Shaping a minibinder against a Methylobacterium phage tail assembly protein

The site on this phage tail assembly protein from Methylobacterium posed a problem of mixed chemistry. A binder had to cover a helix bearing tryptophan, alanine and charged residues, together with neighbouring loops in which hydrophobic side chains lay among polar groups.

The target sequence was: MADETPKPAGTVTVSLSQAIPANGQEVSELTFRKPTAMDIIEVGGNPVRIDMNHSDPASTIDFDGRRMSAMMSRLAAVPPSAIARMDTNDWAACAWKLSDFFLPVQRTA

The starting design, a helical minibinder of 64 residues, was: SLDEMLREILEEMRRLGGYTHQNFNKAAFKVMRERGIRSPREQVRVGTPLMEKFREWVEKNLNQ

The two are predicted to dock like this:
Amino acid sequence: MADETPKPAGTVTVSLSQAIPANGQEVSELTFRKPTAMDIIEVGGNPVRIDMNHSDPASTIDFDGRRMSAMMSRLAAVPPSAIARMDTNDWAACAWKLSDFFLPVQRTA
Amino acid sequence: SLDEMLREILEEMRRLGGYTHQNFNKAAFKVMRERGIRSPREQVRVGTPLMEKFREWVEKNLNQ
Repeated sequence: MADETPKPAGTVTVSLSQAIPANGQEVSELTFRKPTAMDIIEVGGNPVRIDMNHSDPASTIDFDGRRMSAMMSRLAAVPPSAIARMDTNDWAACAWKLSDFFLPVQRTA
Repeated sequence: SLDEMLREILEEMRRLGGYTHQNFNKAAFKVMRERGIRSPREQVRVGTPLMEKFREWVEKNLNQ
């Protein structure tokens, strides 16, 4: 049977190398819905920061760990305690994958 | 290539003291900058698959 379950536009799925307990189940992947402005408001701001460095003319990206973790919890509909138990490399993979949602809009002139 | 970039990232991570995700981030941004990948959108586009490759490398090389 082919997997035909359509994902809503903008959803992102990340496999976990270490399963986590969430909602009474052991979960080995997280599926994140597309964020809204309310999600950003509720986690206290943008979880992705662009860092401009005077010594380095290129911008860099930094993840706000608290905001990003709260965002993961909201978008995947799992408790914050589940996010807190993630393997750190799994957490980082989620953060990288979600970052595209939070960058400034690119203009296509 | 992403494989060449990952090798450079791993080398930098060793210099930084280990294979932590924080060291991955520092190393990845350094390597991307050195290769002219400097805008945030490009960095996410390139860094995301690099993080996946790093997780694969960890599974193969450190979780035995």

All structures and binding effects described here came from computation rather than experiment. Each candidate was made from the incumbent, the best design up to that point, and compared with it. Mutated residues always belonged to the binder, and the residues they contacted to the target.

The first candidate had tyrosine in place of Arg33 and glycine in place of Pro40. Arg33, in helix 2, had formed a salt bridge with target Asp56 and touched Ala58, while Pro40, in helix 3, had rested on Ile50 and Ile61. Predicted binding was greatly reduced. No reliable binding geometry emerged, perhaps because a charge pair and a rigid nonpolar contact were removed together.

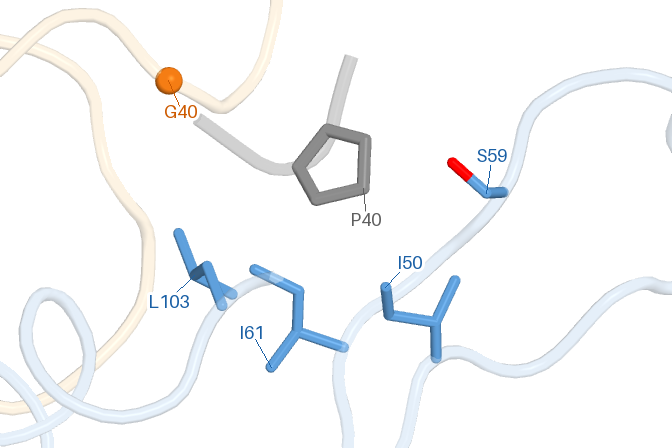
Glycine in place of Pro40, overlaid on the incumbent's pose, with the old residue gray, the new one orange, and target Ile50, Ile61 and Leu103 blue. Only one of the repeated predictions is pictured each time, with dashes for its possible hydrogen bonds; some don't hold up in repeat predictions, and the text doesn't count them.

Next came tyrosine in place of Phe29, a helix 2 residue lying against target Ile61 and Trp96, with proline in place of the salt-bridging Arg33. This candidate was predicted to bind far more weakly. Tyr29 kept both partners and added Thr60, but Pro33 made no lasting contact and binder Thr48 stopped packing against Trp96. Proline lacks a backbone amide hydrogen and may also have distorted the helix.

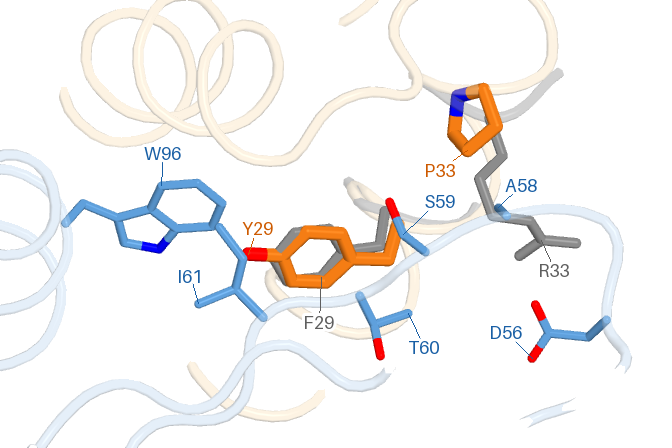
Tyrosine in place of Phe29 and proline in place of Arg33, near target Asp56, Ile61 and Trp96.

Glutamine in place of Arg33 again changed the partner of target Asp56, alongside leucine in place of Phe54, which had grazed Asn89 from helix 3. The pair was predicted to impair binding. Gln33 touched Ala58 and hydrogen-bonded to the Ser59 backbone, while Leu54 had no persistent partner. A neutral hydrogen bond may have been a poor exchange for the salt bridge.

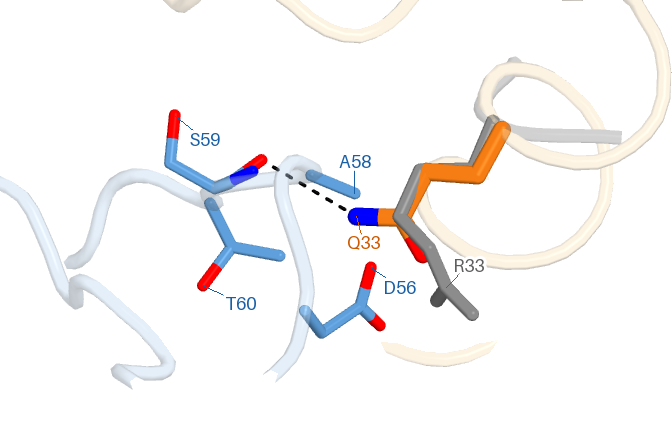
Glutamine in place of Arg33, near target Asp56, Ala58 and Ser59.

Binder Asn25, in helix 2, both lay against target Trp96 and hydrogen-bonded to it. With tryptophan in place of Asn25 and serine in place of the peripheral Phe54, the design underperformed badly in silico. It could not be placed on the target with confidence. The bulky indole plausibly did not fit where the small amide had met Trp96.

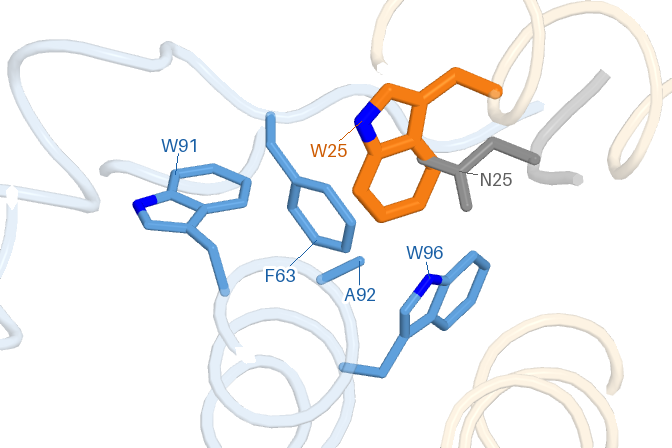
Tryptophan in place of Asn25, near target Phe63, Trp91 and Trp96.

Tyrosine in place of Phe29, the ring against target Ile61 and Trp96, was then paired with valine in place of Phe54, near Asn89. These mutations were predicted to destabilize the complex severely. No dependable structure resulted, so contacts could not explain the loss.

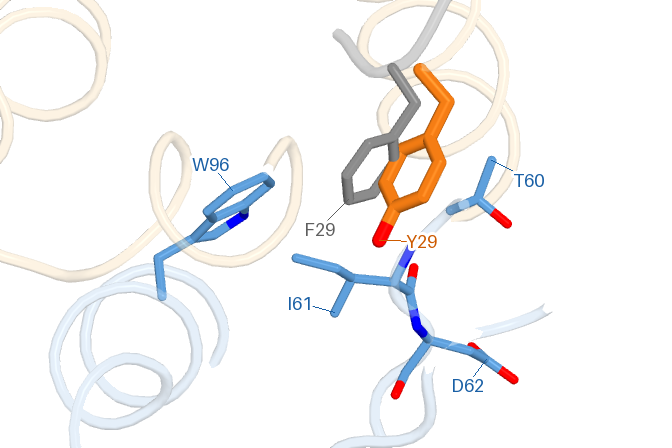
Tyrosine in place of Phe29, overlaid on the incumbent's pose, near target Ile61 and Trp96.

Early in helix 2, binder His21 touched target Ala92, and binder Phe24 touched Trp96. Threonine in place of His21 and aspartate in place of Phe24 sharply reduced predicted binding. The binder's position became uncertain. Removing two rings and bringing a charge near the target's indole probably cost nonpolar packing.

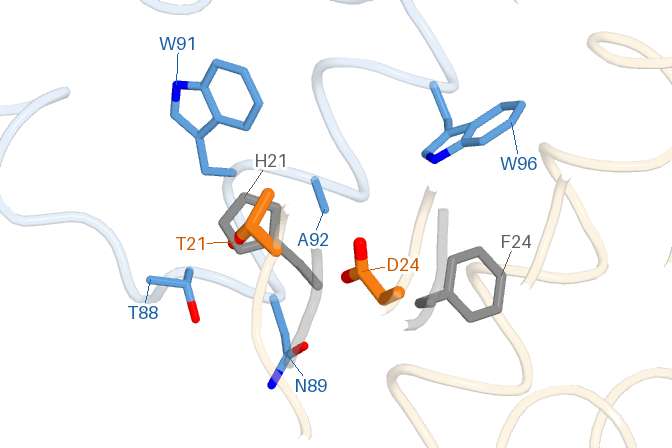
Threonine in place of His21 and aspartate in place of Phe24, near target Ala92 and Trp96.

Another candidate combined tyrosine in place of His21, leucine in place of Phe29 and tyrosine in place of Phe54. The old residues had met, respectively, target Ala92, the Ile61 and Trp96 pair, and, faintly, Asn89. It was predicted to bind more tightly and became the incumbent. Tyr21 spread across Thr88, Trp91 and Ala92, whereas Leu29 and Tyr54 made only glancing contacts and binder Arg33 lost its salt bridge. The broader aromatic contact at position 21 was a plausible source of the gain, although no mutation was tested alone.

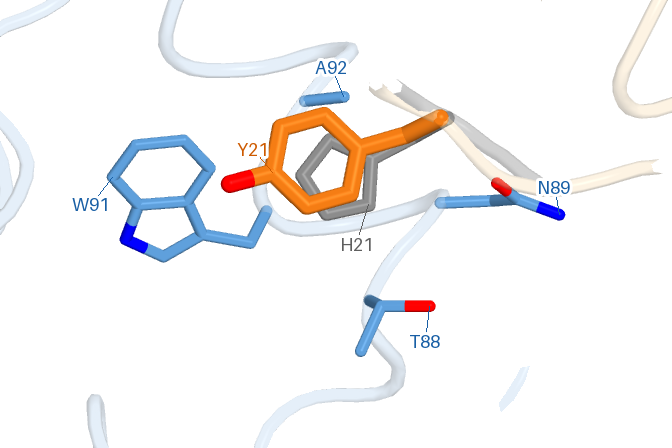
Tyrosine in place of His21, near target Thr88, Trp91 and Ala92.

Helix 3 then received phenylalanine in place of Arg45, lysine in place of Glu52 and phenylalanine in place of Tyr54. Arg45 had lacked a regular partner, and the other two had only brushed target Ala93 and Asn89, respectively. Predicted binding was much reduced, and no credible arrangement was found. Such sparse contacts did not account for so large an effect.

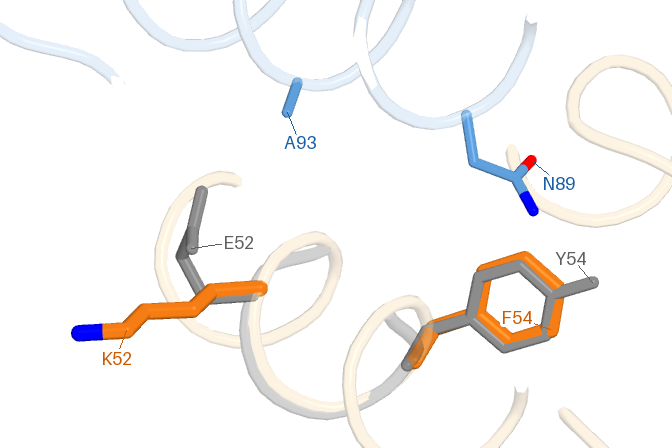
Lysine in place of Glu52 and phenylalanine in place of Tyr54, overlaid on the incumbent's pose, near target Asn89 and Ala93.

Glutamate in place of Arg7, in helix 1, and alanine in place of Pro49, in helix 3, altered residues with no sustained target contact. Predicted binding was essentially unchanged, and neither mutation was kept. Some contacts shifted elsewhere, but both new residues stayed off the interface, which probably explained the tolerance.

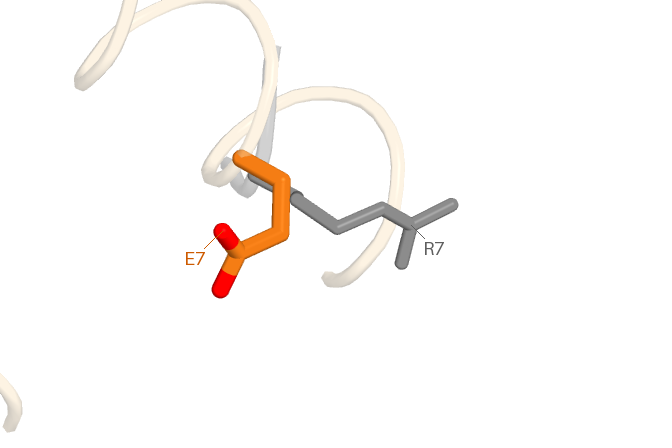
Glutamate in place of Arg7, with no target residue near enough to be drawn.

The following candidate had isoleucine in place of Leu29, phenylalanine in place of Arg38 and methionine in place of Thr48. Leu29 had skimmed target Ile61 and Trp96, and the loop residue Arg38 had lightly met Pro57 and Ser59. Thr48, in helix 3, had hydrogen-bonded to the Trp96 backbone and touched Lys97. The combination was predicted to impair binding. Ile29 and Phe38 remained marginal, while Met48 lay against Trp96 and Lys97, perhaps without repaying the lost hydrogen bond.

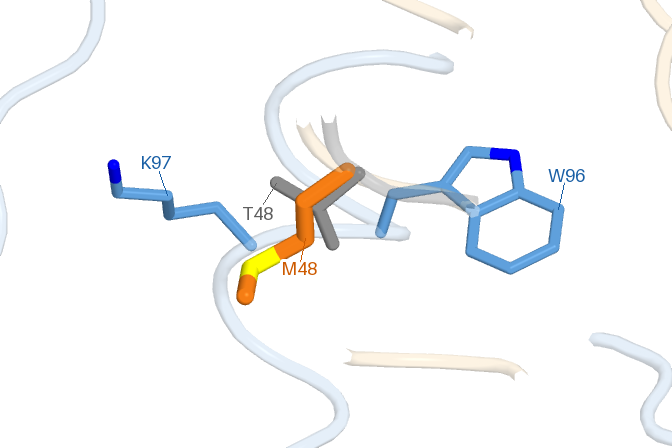
Methionine in place of Thr48, near target Trp96 and Lys97.

Alanine in place of the noncontacting Pro49 recurred with leucine in place of Gln43, a helix 3 residue that had hydrogen-bonded to the backbone of target Ser59. This candidate outperformed the incumbent in silico, and both mutations were carried forward. Leu43 nestled against Met52, Thr60 and Ile61, while binder Lys26 reached Ala58 and binder Leu29 settled onto Ala58 and Trp96. Since Ala49 had been part of a neutral pair, the likelier cause was leucine covering a hydrophobic patch that glutamine had left unused.

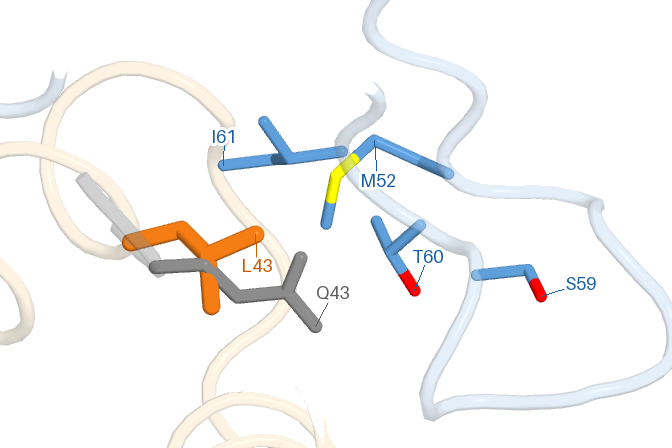
Leucine in place of Gln43, near target Met52, Thr60 and Ile61.

Glutamate in place of Met5, leucine in place of Asn25 and isoleucine in place of Pro40 came next. Met5 had been off the interface in helix 1, Asn25 had hydrogen-bonded to target Trp96, and Pro40 now touched Met52 and Pro104. The candidate was predicted to bind more weakly. Leu25 met Phe63 and Trp96, and Ile40 met Ile50, Met52, Ile61 and Leu103. However, the hydrogen bond vanished and binder Lys26, Leu29 and Leu43 lost contacts, suggesting that new packing displaced old.

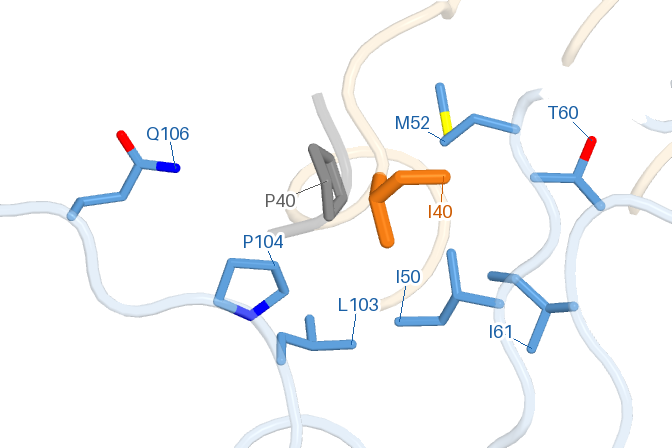
Isoleucine in place of Pro40, near target Ile50, Met52, Ile61 and Leu103.

Binder Val44, in helix 3, sat against target Ser99, Asp100 and Leu103. Phenylalanine in place of Val44 was combined with methionine in place of the hydrogen-bonding Thr48 and asparagine in place of Tyr54, near Asn89. Together they were predicted to destabilize the complex greatly. The binding geometry was unresolved, possibly because the ring overfilled a space suited to valine.

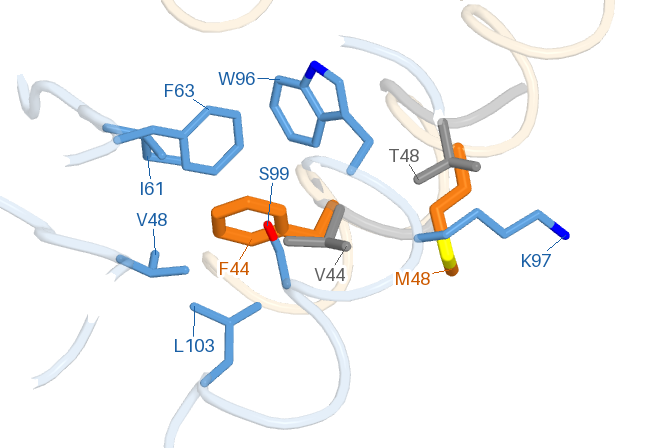
Phenylalanine in place of Val44 and methionine in place of Thr48, near target Trp96, Ser99 and Leu103.

By now binder Arg33 touched target Met52 and Pro57 and hydrogen-bonded to Thr60 and the Met52 backbone, while binder Arg41, in helix 3, paired with Asp100 and touched Leu103. Valine in place of Arg33, tyrosine in place of Arg41 and phenylalanine in place of Thr48, beside Trp96 and Lys97, left predicted binding about the same, so the incumbent stayed. Val33 kept Pro57, Tyr41 kept Leu103, and Phe48 covered Val14, Ala93, Trp96 and Lys97. This wider packing, with binder Arg45 taking over the Asp100 salt bridge, may have offset the lost polar bonds.

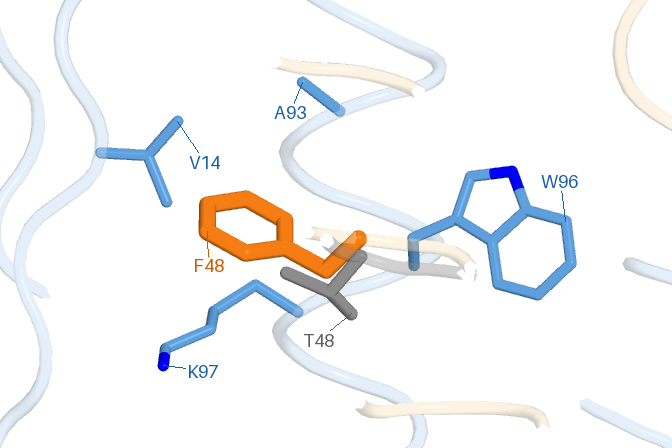
Phenylalanine in place of Thr48, near target Val14, Ala93, Trp96 and Lys97.

Phenylalanine in place of Pro40, the neighbour of target Met52 and Pro104, was tried with methionine in place of Arg55. From helix 3, Arg55 had formed a salt bridge with Asp90, hydrogen-bonded to the Ser15 backbone and touched Asn89 and Ala93. Predicted binding was severely reduced. Phe40 reached Ile50, Pro57, Ile61, Leu103 and Pro104, but Met55 merely rested on Asn89 and Asp90. The loss of arginine's polar bonds may have outweighed the extra hydrophobic contact.

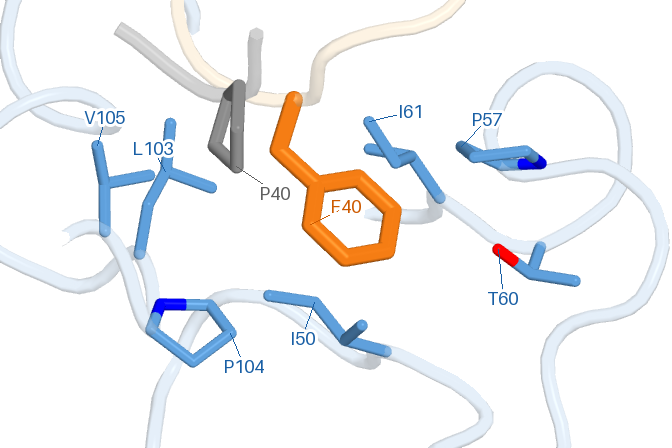
Phenylalanine in place of Pro40, near target Ile50, Ile61, Leu103 and Pro104.

Tryptophan in place of Met32, which touched target Trp96 from helix 2, accompanied histidine in place of Arg33, the partner of Met52, Pro57 and Thr60. The candidate underperformed in silico. Trp32 still met Trp96, but His33 retained only Pro57, and binder Arg41 lost its salt bridge. The larger ring apparently offered nothing to compensate.

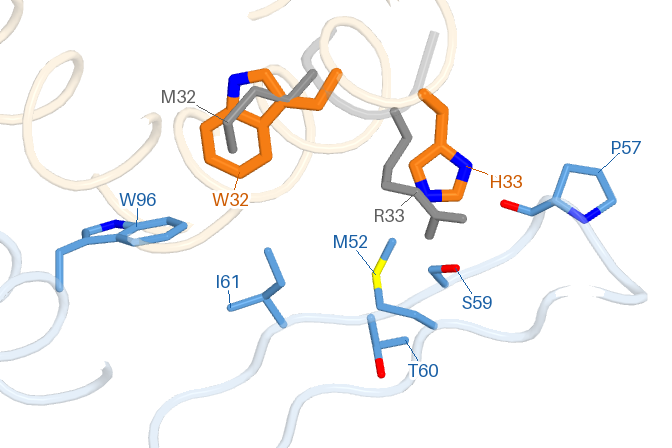
Tryptophan in place of Met32 and histidine in place of Arg33, near target Met52, Pro57 and Trp96.

Phenylalanine in place of Leu29 was paired with leucine in place of Met51. Leu29 had contacted target Ala58, Ile61 and Trp96, and Met51, in helix 3, had spanned Asn89, Ala92, Ala93 and Trp96. This design was predicted to bind far more weakly. Phe29 kept the same partners, Leu51 lost Asn89, and contacts shifted at binder Tyr21, Arg33 and Leu43. The changed shapes may have unsettled the fit, though the contacts did not fully explain the size of the loss.

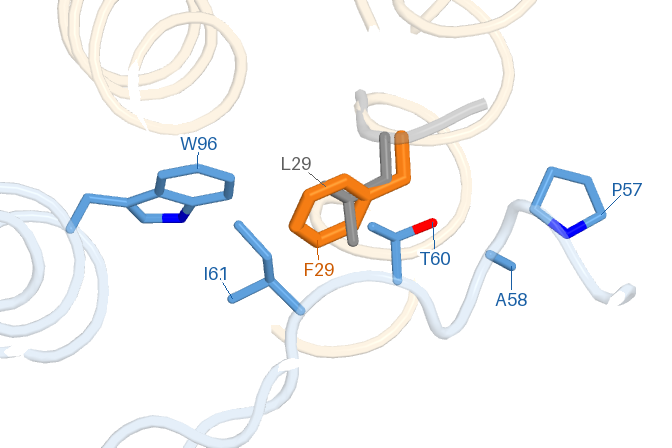
Phenylalanine in place of Leu29, near target Ala58, Ile61 and Trp96.

The best design overall carried Tyr21, Leu29, Leu43, Ala49 and Tyr54. Its interface was modelled with confidence, and it was predicted to bind far more tightly than the starting design.

Its sequence was: SLDEMLREILEEMRRLGGYTYQNFNKAALKVMRERGIRSPRELVRVGTALMEKYREWVEKNLNQ

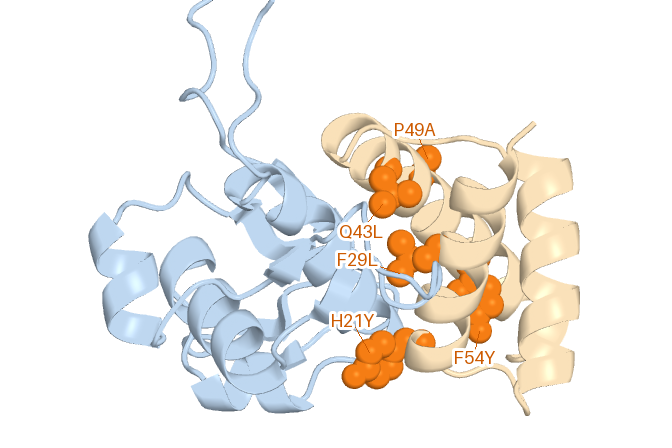
The whole final complex, with the target pale blue, the binder pale orange, and side chains that differ from the start as orange spheres.

The predictions favored a binder that surrounded target Trp96 with a small hydrogen-bonding amide at position 25 and flexible nonpolar side chains at 29, 32 and 51. They also favored tyrosine at 21 against the target helix, leucine at 43 against target Met52 and Ile61, and compact proline and valine at 40 and 44. Arginines at 33, 41 and 55 and threonine at 48 supplied polar bonds, although 33, 41 and 48 tolerated a joint exchange that included an aromatic ring at 48. Since mutations always came in groups, the features to avoid were inferred: large rings at 25, 40 or 44, proline at 33, a negative charge at 24, and the removal of polar bonds at 25 or 55 in exchange for hydrophobic contact.